# Nanobody design against a Mangrovibacterium outer membrane protein

The target is an outer membrane protein with a beta-barrel domain from Mangrovibacterium, and the sequence used may be only one domain of it. The binding site consists mostly of loops, together with a few strand residues. The binder is a 113-residue nanobody (VHH). None of these designs has been made or tested: all structures and binding effects are predictions.

Target sequence: MKKIIGLAVVLIWALSTQAQGEKIGLRVGYQNTMMKVDGSKIGDTGSSFFLNVYKDARIIPFLFVHSGLQYSQAKADISGDNYTINYLGAPVGLKAKLGPVYGLAGATFNVKLSEKNSPTGDDAKWYDTNTFVGLGFNILMLNIEGRYSWGLTDINSGIHNDAFQIGLGIRF

Starting design: QVQLQESGGGLVQPGGSLRLSCAASGTIIKNKFMGWYRQAPGKERELVASILKGDKTNYAESVEGRFTISRDNVKNTLYLQMNSLKPEDTAMYYCRDFYSGSWGQGTQVTVSS

The predicted pose of the binder on its target:
Amino acid sequence: MKKIIGLAVVLIWALSTQAQGEKIGLRVGYQNTMMKVDGSKIGDTGSSFFLNVYKDARIIPFLFVHSGLQYSQAKADISGDNYTINYLGAPVGLKAKLGPVYGLAGATFNVKLSEKNSPTGDDAKWYDTNTFVGLGFNILMLNIEGRYSWGLTDINSGIHNDAFQIGLGIRF
Amino acid sequence: QVQLQESGGGLVQPGGSLRLSCAASGTIIKNKFMGWYRQAPGKERELVASILKGDKTNYAESVEGRFTISRDNVKNTLYLQMNSLKPEDTAMYYCRDFYSGSWGQGTQVTVSS
Repeated sequence: MKKIIGLAVVLIWALSTQAQGEKIGLRVGYQNTMMKVDGSKIGDTGSSFFLNVYKDARIIPFLFVHSGLQYSQAKADISGDNYTINYLGAPVGLKAKLGPVYGLAGATFNVKLSEKNSPTGDDAKWYDTNTFVGLGFNILMLNIEGRYSWGLTDINSGIHNDAFQIGLGIRF
Repeated sequence: QVQLQESGGGLVQPGGSLRLSCAASGTIIKNKFMGWYRQAPGKERELVASILKGDKTNYAESVEGRFTISRDNVKNTLYLQMNSLKPEDTAMYYCRDFYSGSWGQGTQVTVSS
């Protein structure tokens, strides 16, 4: 039931883009996650990946509402075990373009899909929120974008997820 | 309802050693995420050491190799063994249970040259 509702929401979002003549973008890339307690990193950063489907809705010639769906993996090496959380998220923000260069800022609401090797003996919260900034460069239908995020949610006993992403995208 | 009581602080010469204790009540500390913090005069509180599920440990770079966090599940007590103490280790030391967010009252460590 919930998986069918989620798929329907994604399809409705995608179909409304097509009906309005907007194009969907796809981004994939590298994520490096830093898990912190009270601003101090615990363990070592972890390397993982993300997949993002997005659209940009124009407000004025240089300013867009950026929205999407993102699969991402938060990973950190805590004393030899890789604490791994898989998320499905909805980033929403504003994108500003100046020529081929663009910047964006926003927030992401993530829901937990799965979790492995919790260091606390307890499961992470079912959700995680962050705020992010990003900078990218467009070449025709392609882009390269870096994005940095700061975790706003205490996901597990004081742990927050900060992350860096770098990826490549294509707009159809 | 979680209560943490620190002890074992004191005055020590540089190069000396101390062992801090944190007696816990109202919770069982086995496999819990716990840590030691310190706060020097005029500075922000900082995480010094933490201990996780399976007794996996993590340390601040400034104390790595000198401090050891551990726990005794029978006594329900968290420890911080501090060796090779330096004047910059002078601070109030606090025990924390990360799950409940509870703090102890603190114990003073002073390293005097």

Numbering runs sequentially along each chain and follows no antibody scheme. In the starting model, binder F33 in CDR1 rests against target V37, T120, S157 and I159. In CDR2, L52 lies against target I78 and P119, K53 makes a backbone hydrogen bond with P119, and K56 forms a salt bridge with D81. Framework Y37 and CDR3 R96 both engage target D38, while CDR3 F98 and Y99 meet target V37, S157 and D122.

Each candidate is made from the working design, the best so far, and compared with it. Substitutions are always in the binder.

## CDR1 and CDR2

Candidate 1, K32R/F33T, is predicted to be harmful to binding. Before the change, K32 only grazes target T120, whereas F33 spreads across V37, T120, S157 and I159. The variant cannot be placed reliably, so its new contacts are unknown. Trading a broad ring for a small polar side chain is the likelier cause, but the two substitutions are not separated. The starting design stays.

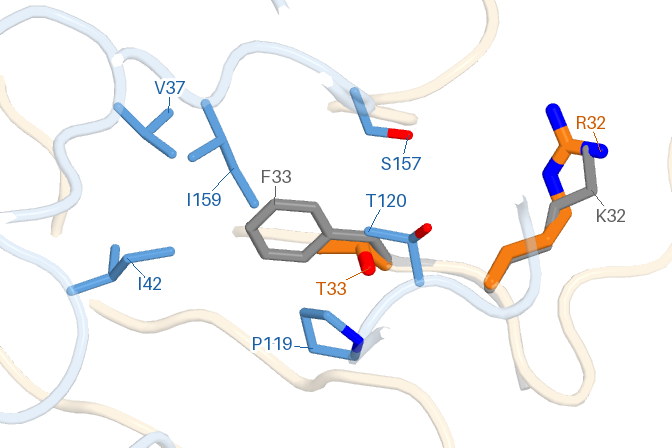
K32R/F33T laid onto the earlier design's pose near target V37, T120, S157 and I159, with old side chains gray, new ones orange and target residues blue. Each close-up shows one of several predicted models, with close polar atoms joined by dashes; only those that persist from model to model count as bonds in the text.

Candidate 2, the N58E variant, shows essentially unchanged predicted binding. In CDR2, N58 only brushes target K41, I42 and G43. The longer glutamate hydrogen-bonds to target S79, including its backbone, while binder K53 loses its packing against P119. The gain and loss may offset each other, and the substitution is not kept.

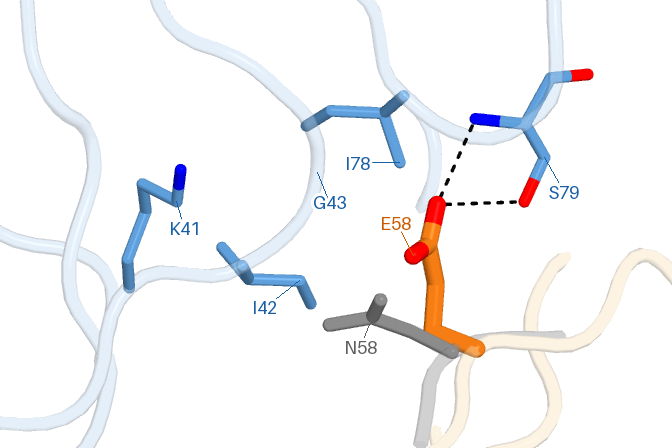
N58E with target K41, I42, G43, I78 and S79.

What candidate 3, L52Y/N58E, does to predicted binding is improve it greatly. Y52 lies against the same target residues as the leucine, I78 and P119. E58 now rests against target I42 and hydrogen-bonds to the G43 backbone, while binder F33 loses I159 and K53 loses its packing against P119. Since N58E alone makes little difference, the tyrosine probably drives the gain, alone or in concert with E58. A flat ring may cover the nonpolar isoleucine and proline better than leucine does. This becomes the working design.

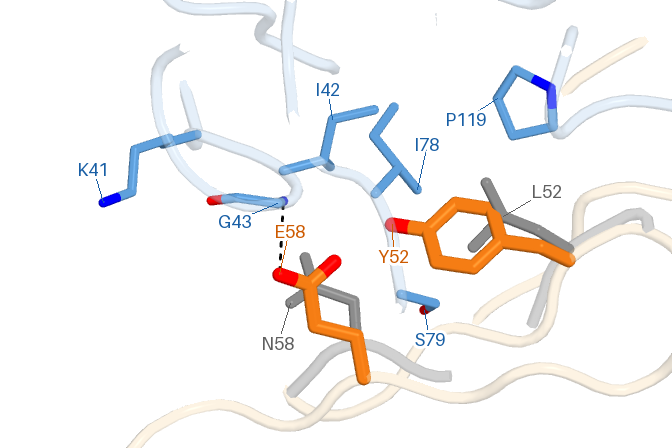
L52Y/N58E with target I42, G43, I78, S79 and P119.

## CDR3 and the surface around target V37

For candidate 4, F98G/Y99K, the direction of predicted binding is upward. G98 gives up the phenylalanine's packing against target V37 and S157, and only skims S157 and G158. K99 keeps the tyrosine's contact with target D122 and adds a salt bridge, a natural match for that acid.

The framework contacts also rearrange. Binder R45 takes over the salt bridge to target D38 from R96, and L47 meets target S40 through packing and a backbone hydrogen bond. Binder Y37 loses its hydrogen bond to D38, and F33 loses a contact with I42. The new charge pair is a plausible source of the gain, though this comparison cannot divide the credit. Both substitutions are carried forward.

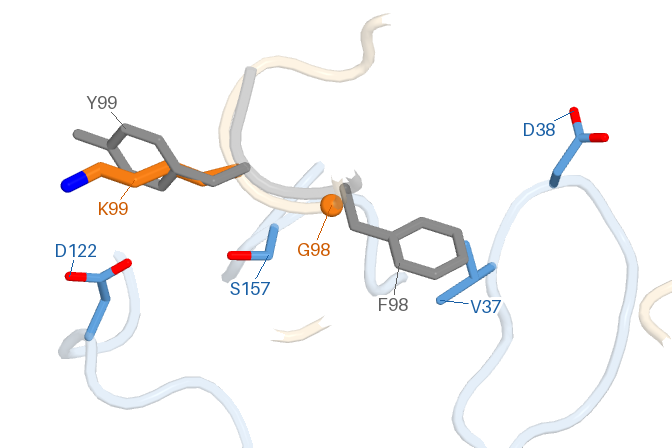
F98G/Y99K with target V37, D38, D122 and S157.

Candidate 5, the binder bearing F33I/G98R, is predicted to underperform the working design by a wide margin. It replaces the ring resting against target V37 and T120 with a branched chain, and puts a long cation where glycine lies near S157 and G158. No dependable binding arrangement emerges. Either substitution could be responsible, and neither is kept.

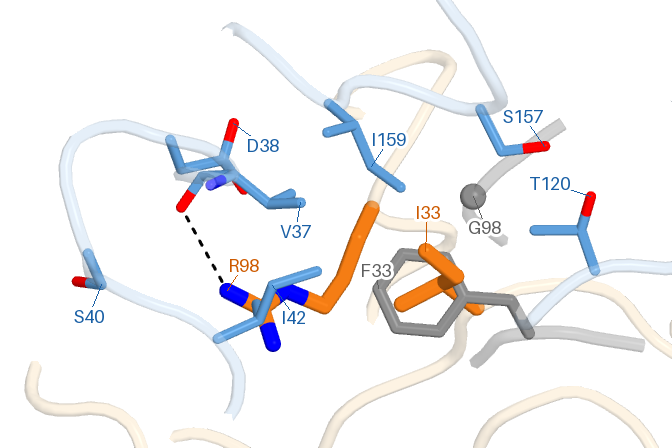
F33I/G98R with target V37, D38, T120, S157 and I159.

Taken on its own, G98D, candidate 6, appears to strongly disfavor binding in the prediction. The aspartate reaches target V37, which glycine does not, while binder K99 shifts its packing from D122 to S157. A carboxylate is a poor partner for valine, and it adds negative charge to a site that already holds D38 and D122. Either mismatch could outweigh the added contact. G98 stays.

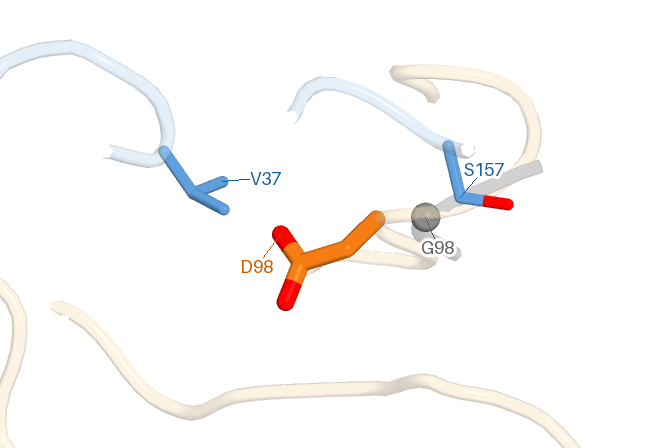
G98D with target V37 and S157.

## Aromatic and charged positions across the CDRs

Candidate 7, E58W, is predicted to be very harmful to binding. In the working design as now modelled, E58 hydrogen-bonds to the backbones of target G43 and S79 and rests against S79. The tryptophan variant has no reliable placement. An indole cannot accept hydrogen bonds as a carboxylate does, and it may be too bulky for this spot. E58 is retained.

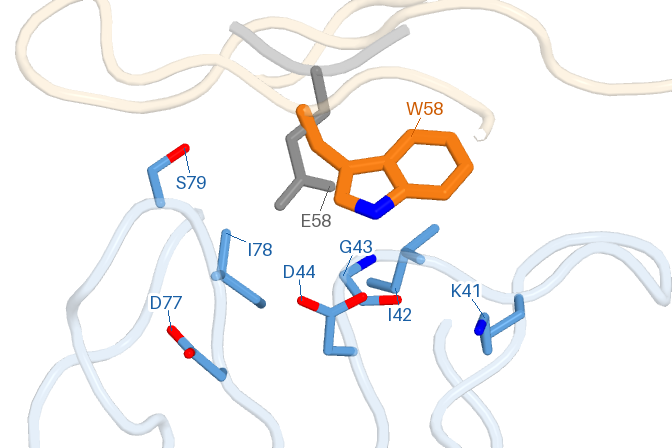
E58W with target I42, G43, I78 and S79.

Candidate 8, the Y52G/R96A variant, shows sharply reduced predicted binding. Glycine removes the ring covering target I78 and P119, and alanine shortens a CDR3 arginine that now only grazes V37, S157 and G158. The model settles on no convincing complex. Loss of the ring is the more visible cause, but the arginine could matter too. The pair is dropped.

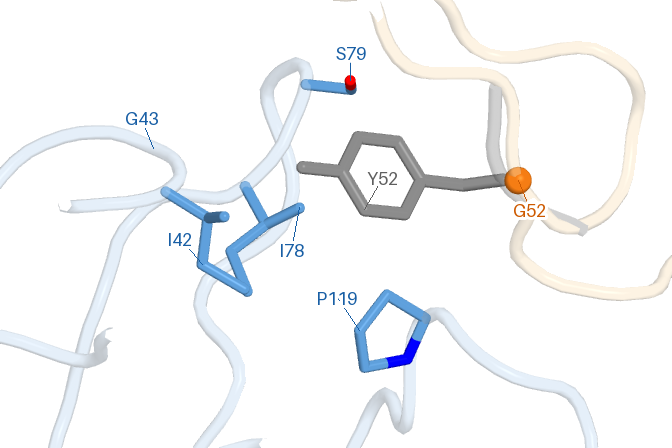
Y52G laid onto the earlier design's pose, with target I42, G43, I78, S79 and P119.

What candidate 9, F33V, does to predicted binding is reduce it greatly. The phenylalanine's contacts with target V37 and T120 give way to an uncertain placement of the whole binder. This substitution isolates position 33 and shows that a merely hydrophobic side chain is not enough. The ring's reach and flat face seem to matter, which also fits the threonine and isoleucine candidates. F33 stays.

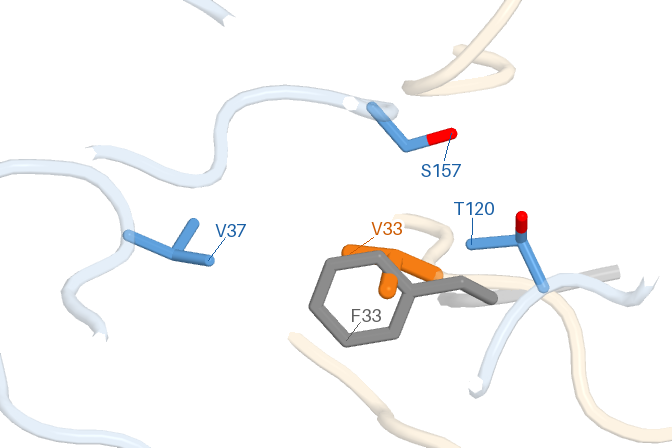
F33V with target V37, T120 and S157.

For candidate 10, R96T, the direction of predicted binding is steeply downward. The arginine makes only light contact with target V37, S157 and G158, and threonine makes none that persists. Binder K99 moves its packing from D122 to S157, K32 forms a salt bridge with D122, and framework W103 loses contact with D38. The direct contacts at position 96 do not explain so large a drop. The arginine may support the shape of CDR3 or supply useful charge near the target's aspartates, and it is kept.

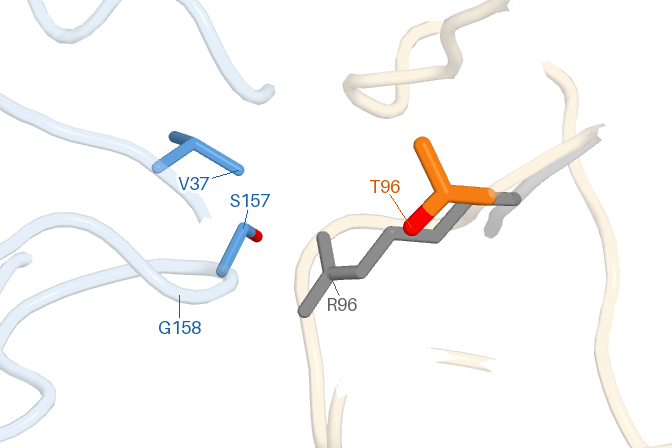
R96T with target V37, S157 and G158.

Candidate 11, the binder bearing G98Q, is predicted to perform like the working design. Glutamine settles against target S157, which glycine only skims. Binder F33 regains I159, Y37 regains its hydrogen bond to D38, and E58 meets I42. In exchange, the R45 salt bridge to D38, the L47 hydrogen bond to S40 and the E58 hydrogen bond to the S79 backbone are lost. Position 98 evidently has room for a side chain, so aspartate's trouble is more likely charge than size. The working design keeps glycine.

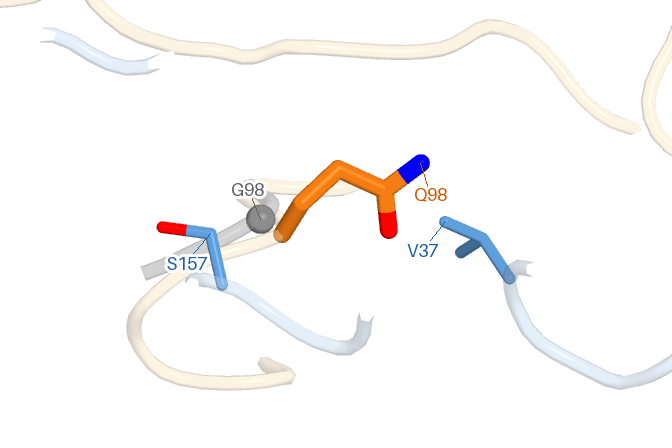
G98Q with target V37 and S157.

Taken on its own, K99Y, candidate 12, appears to strongly disfavor binding in the model. Restoring the original tyrosine removes the charge that pairs with target D122, and the variant cannot be positioned with confidence. This supports a real role for the salt bridge, at least with glycine at 98. The starting design does accommodate Y99, but there it sits beside F98. K99 is retained.

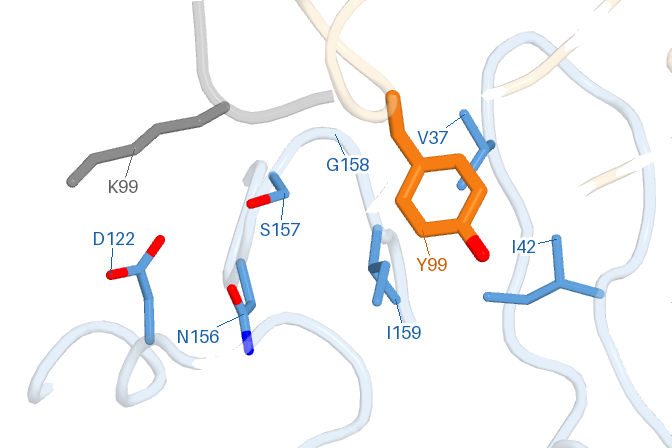
K99Y laid onto the earlier design's pose, with target V37, D122, S157, G158 and I159.

Candidate 13, Y52D, is predicted to be very harmful to binding. A short, charged side chain replaces the ring against target I78 and P119, and no trustworthy complex results. Aspartate offers these nonpolar residues little surface and is costly to bury, which probably explains the drop. Y52 stays.

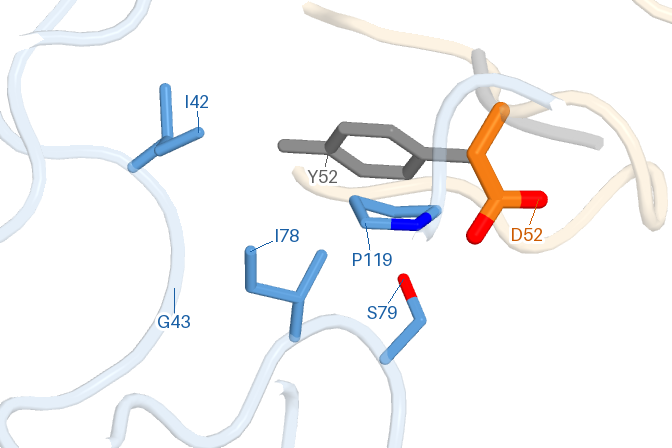
Y52D laid onto the earlier design's pose, with target I42, G43, I78, S79 and P119.

Candidate 14, the Y52F/E58D variant, shows reduced predicted binding. F52 keeps the contacts with target I78 and P119 and adds I42. The shorter D58 keeps the hydrogen bond to the G43 backbone but no longer reaches S79, and binder K53 loses its hydrogen bond to the S118 backbone. Lost reach at position 58 is a reasonable explanation, although the missing tyrosine hydroxyl may also count. Neither substitution is kept.

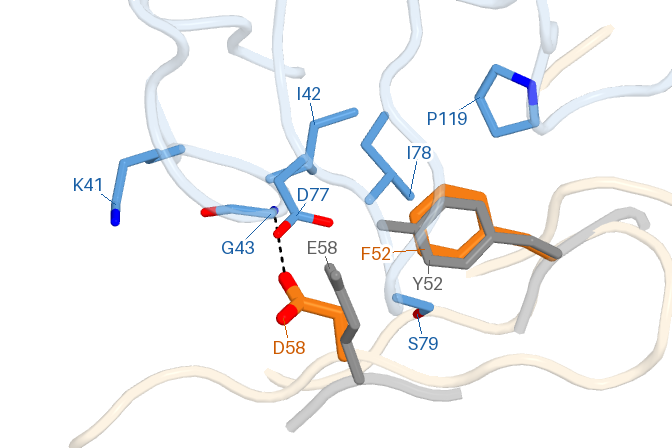
Y52F/E58D with target I42, G43, I78, S79 and P119.

What candidate 15, K32H, does to predicted binding is improve it. The CDR1 lysine only grazes target T120, and histidine has no lasting target contact. Elsewhere, binder F33 regains I42 and R96 hydrogen-bonds to the S157 backbone, while T57 loses a backbone hydrogen bond to S79. The benefit therefore looks indirect, perhaps through better seating of the neighboring F33. The substitution is kept.

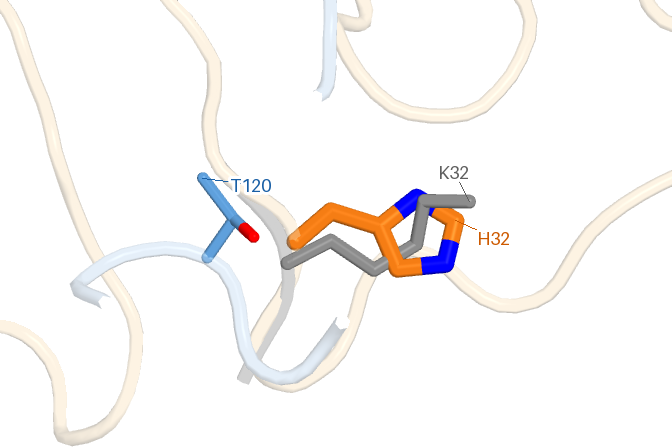
K32H with target T120.

## The assembled interface

Candidate 15 is the best design overall. It carries K32H/L52Y/N58E/F98G/Y99K, is predicted to bind far better than the start, and has a confidently modelled interface.

Final design: QVQLQESGGGLVQPGGSLRLSCAASGTIIKNHFMGWYRQAPGKERELVASIYKGDKTEYAESVEGRFTISRDNVKNTLYLQMNSLKPEDTAMYYCRDGKSGSWGQGTQVTVSS

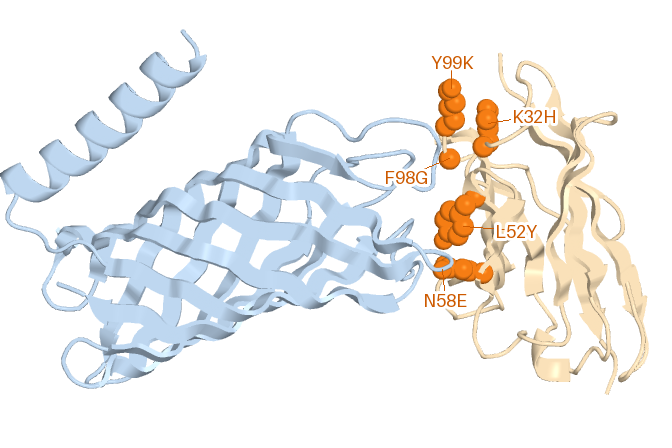
The whole final complex, with the target pale blue, the binder pale orange and the side chains that differ from the start as orange spheres.

## What this target wants from a binder

The predictions favor two aromatic anchors: binder F33 against target V37, I42 and T120, and Y52 against I78 and P119. Around them they favor long polar or charged side chains, with E58 reaching the backbones of target G43 and S79, K99 pairing with D122, and R96 beside S157. Binder position 32 does well as histidine without steady target contact, and position 98 accepts glycine or neutral glutamine.

The final model also has binder R45 paired with target D38, K56 with D81, K53 along S118, P119 and G121, L47 against S40, and W103 against D38. These positions are never substituted, so their importance is untested.

The predictions argue against shrinking either aromatic anchor, placing an acid at 52 or 98, putting tryptophan at 58, or giving up the basic side chains at 96 and 99. Contacts alone are an incomplete guide here, since a residue that hardly meets the target can still make a large difference to predicted binding.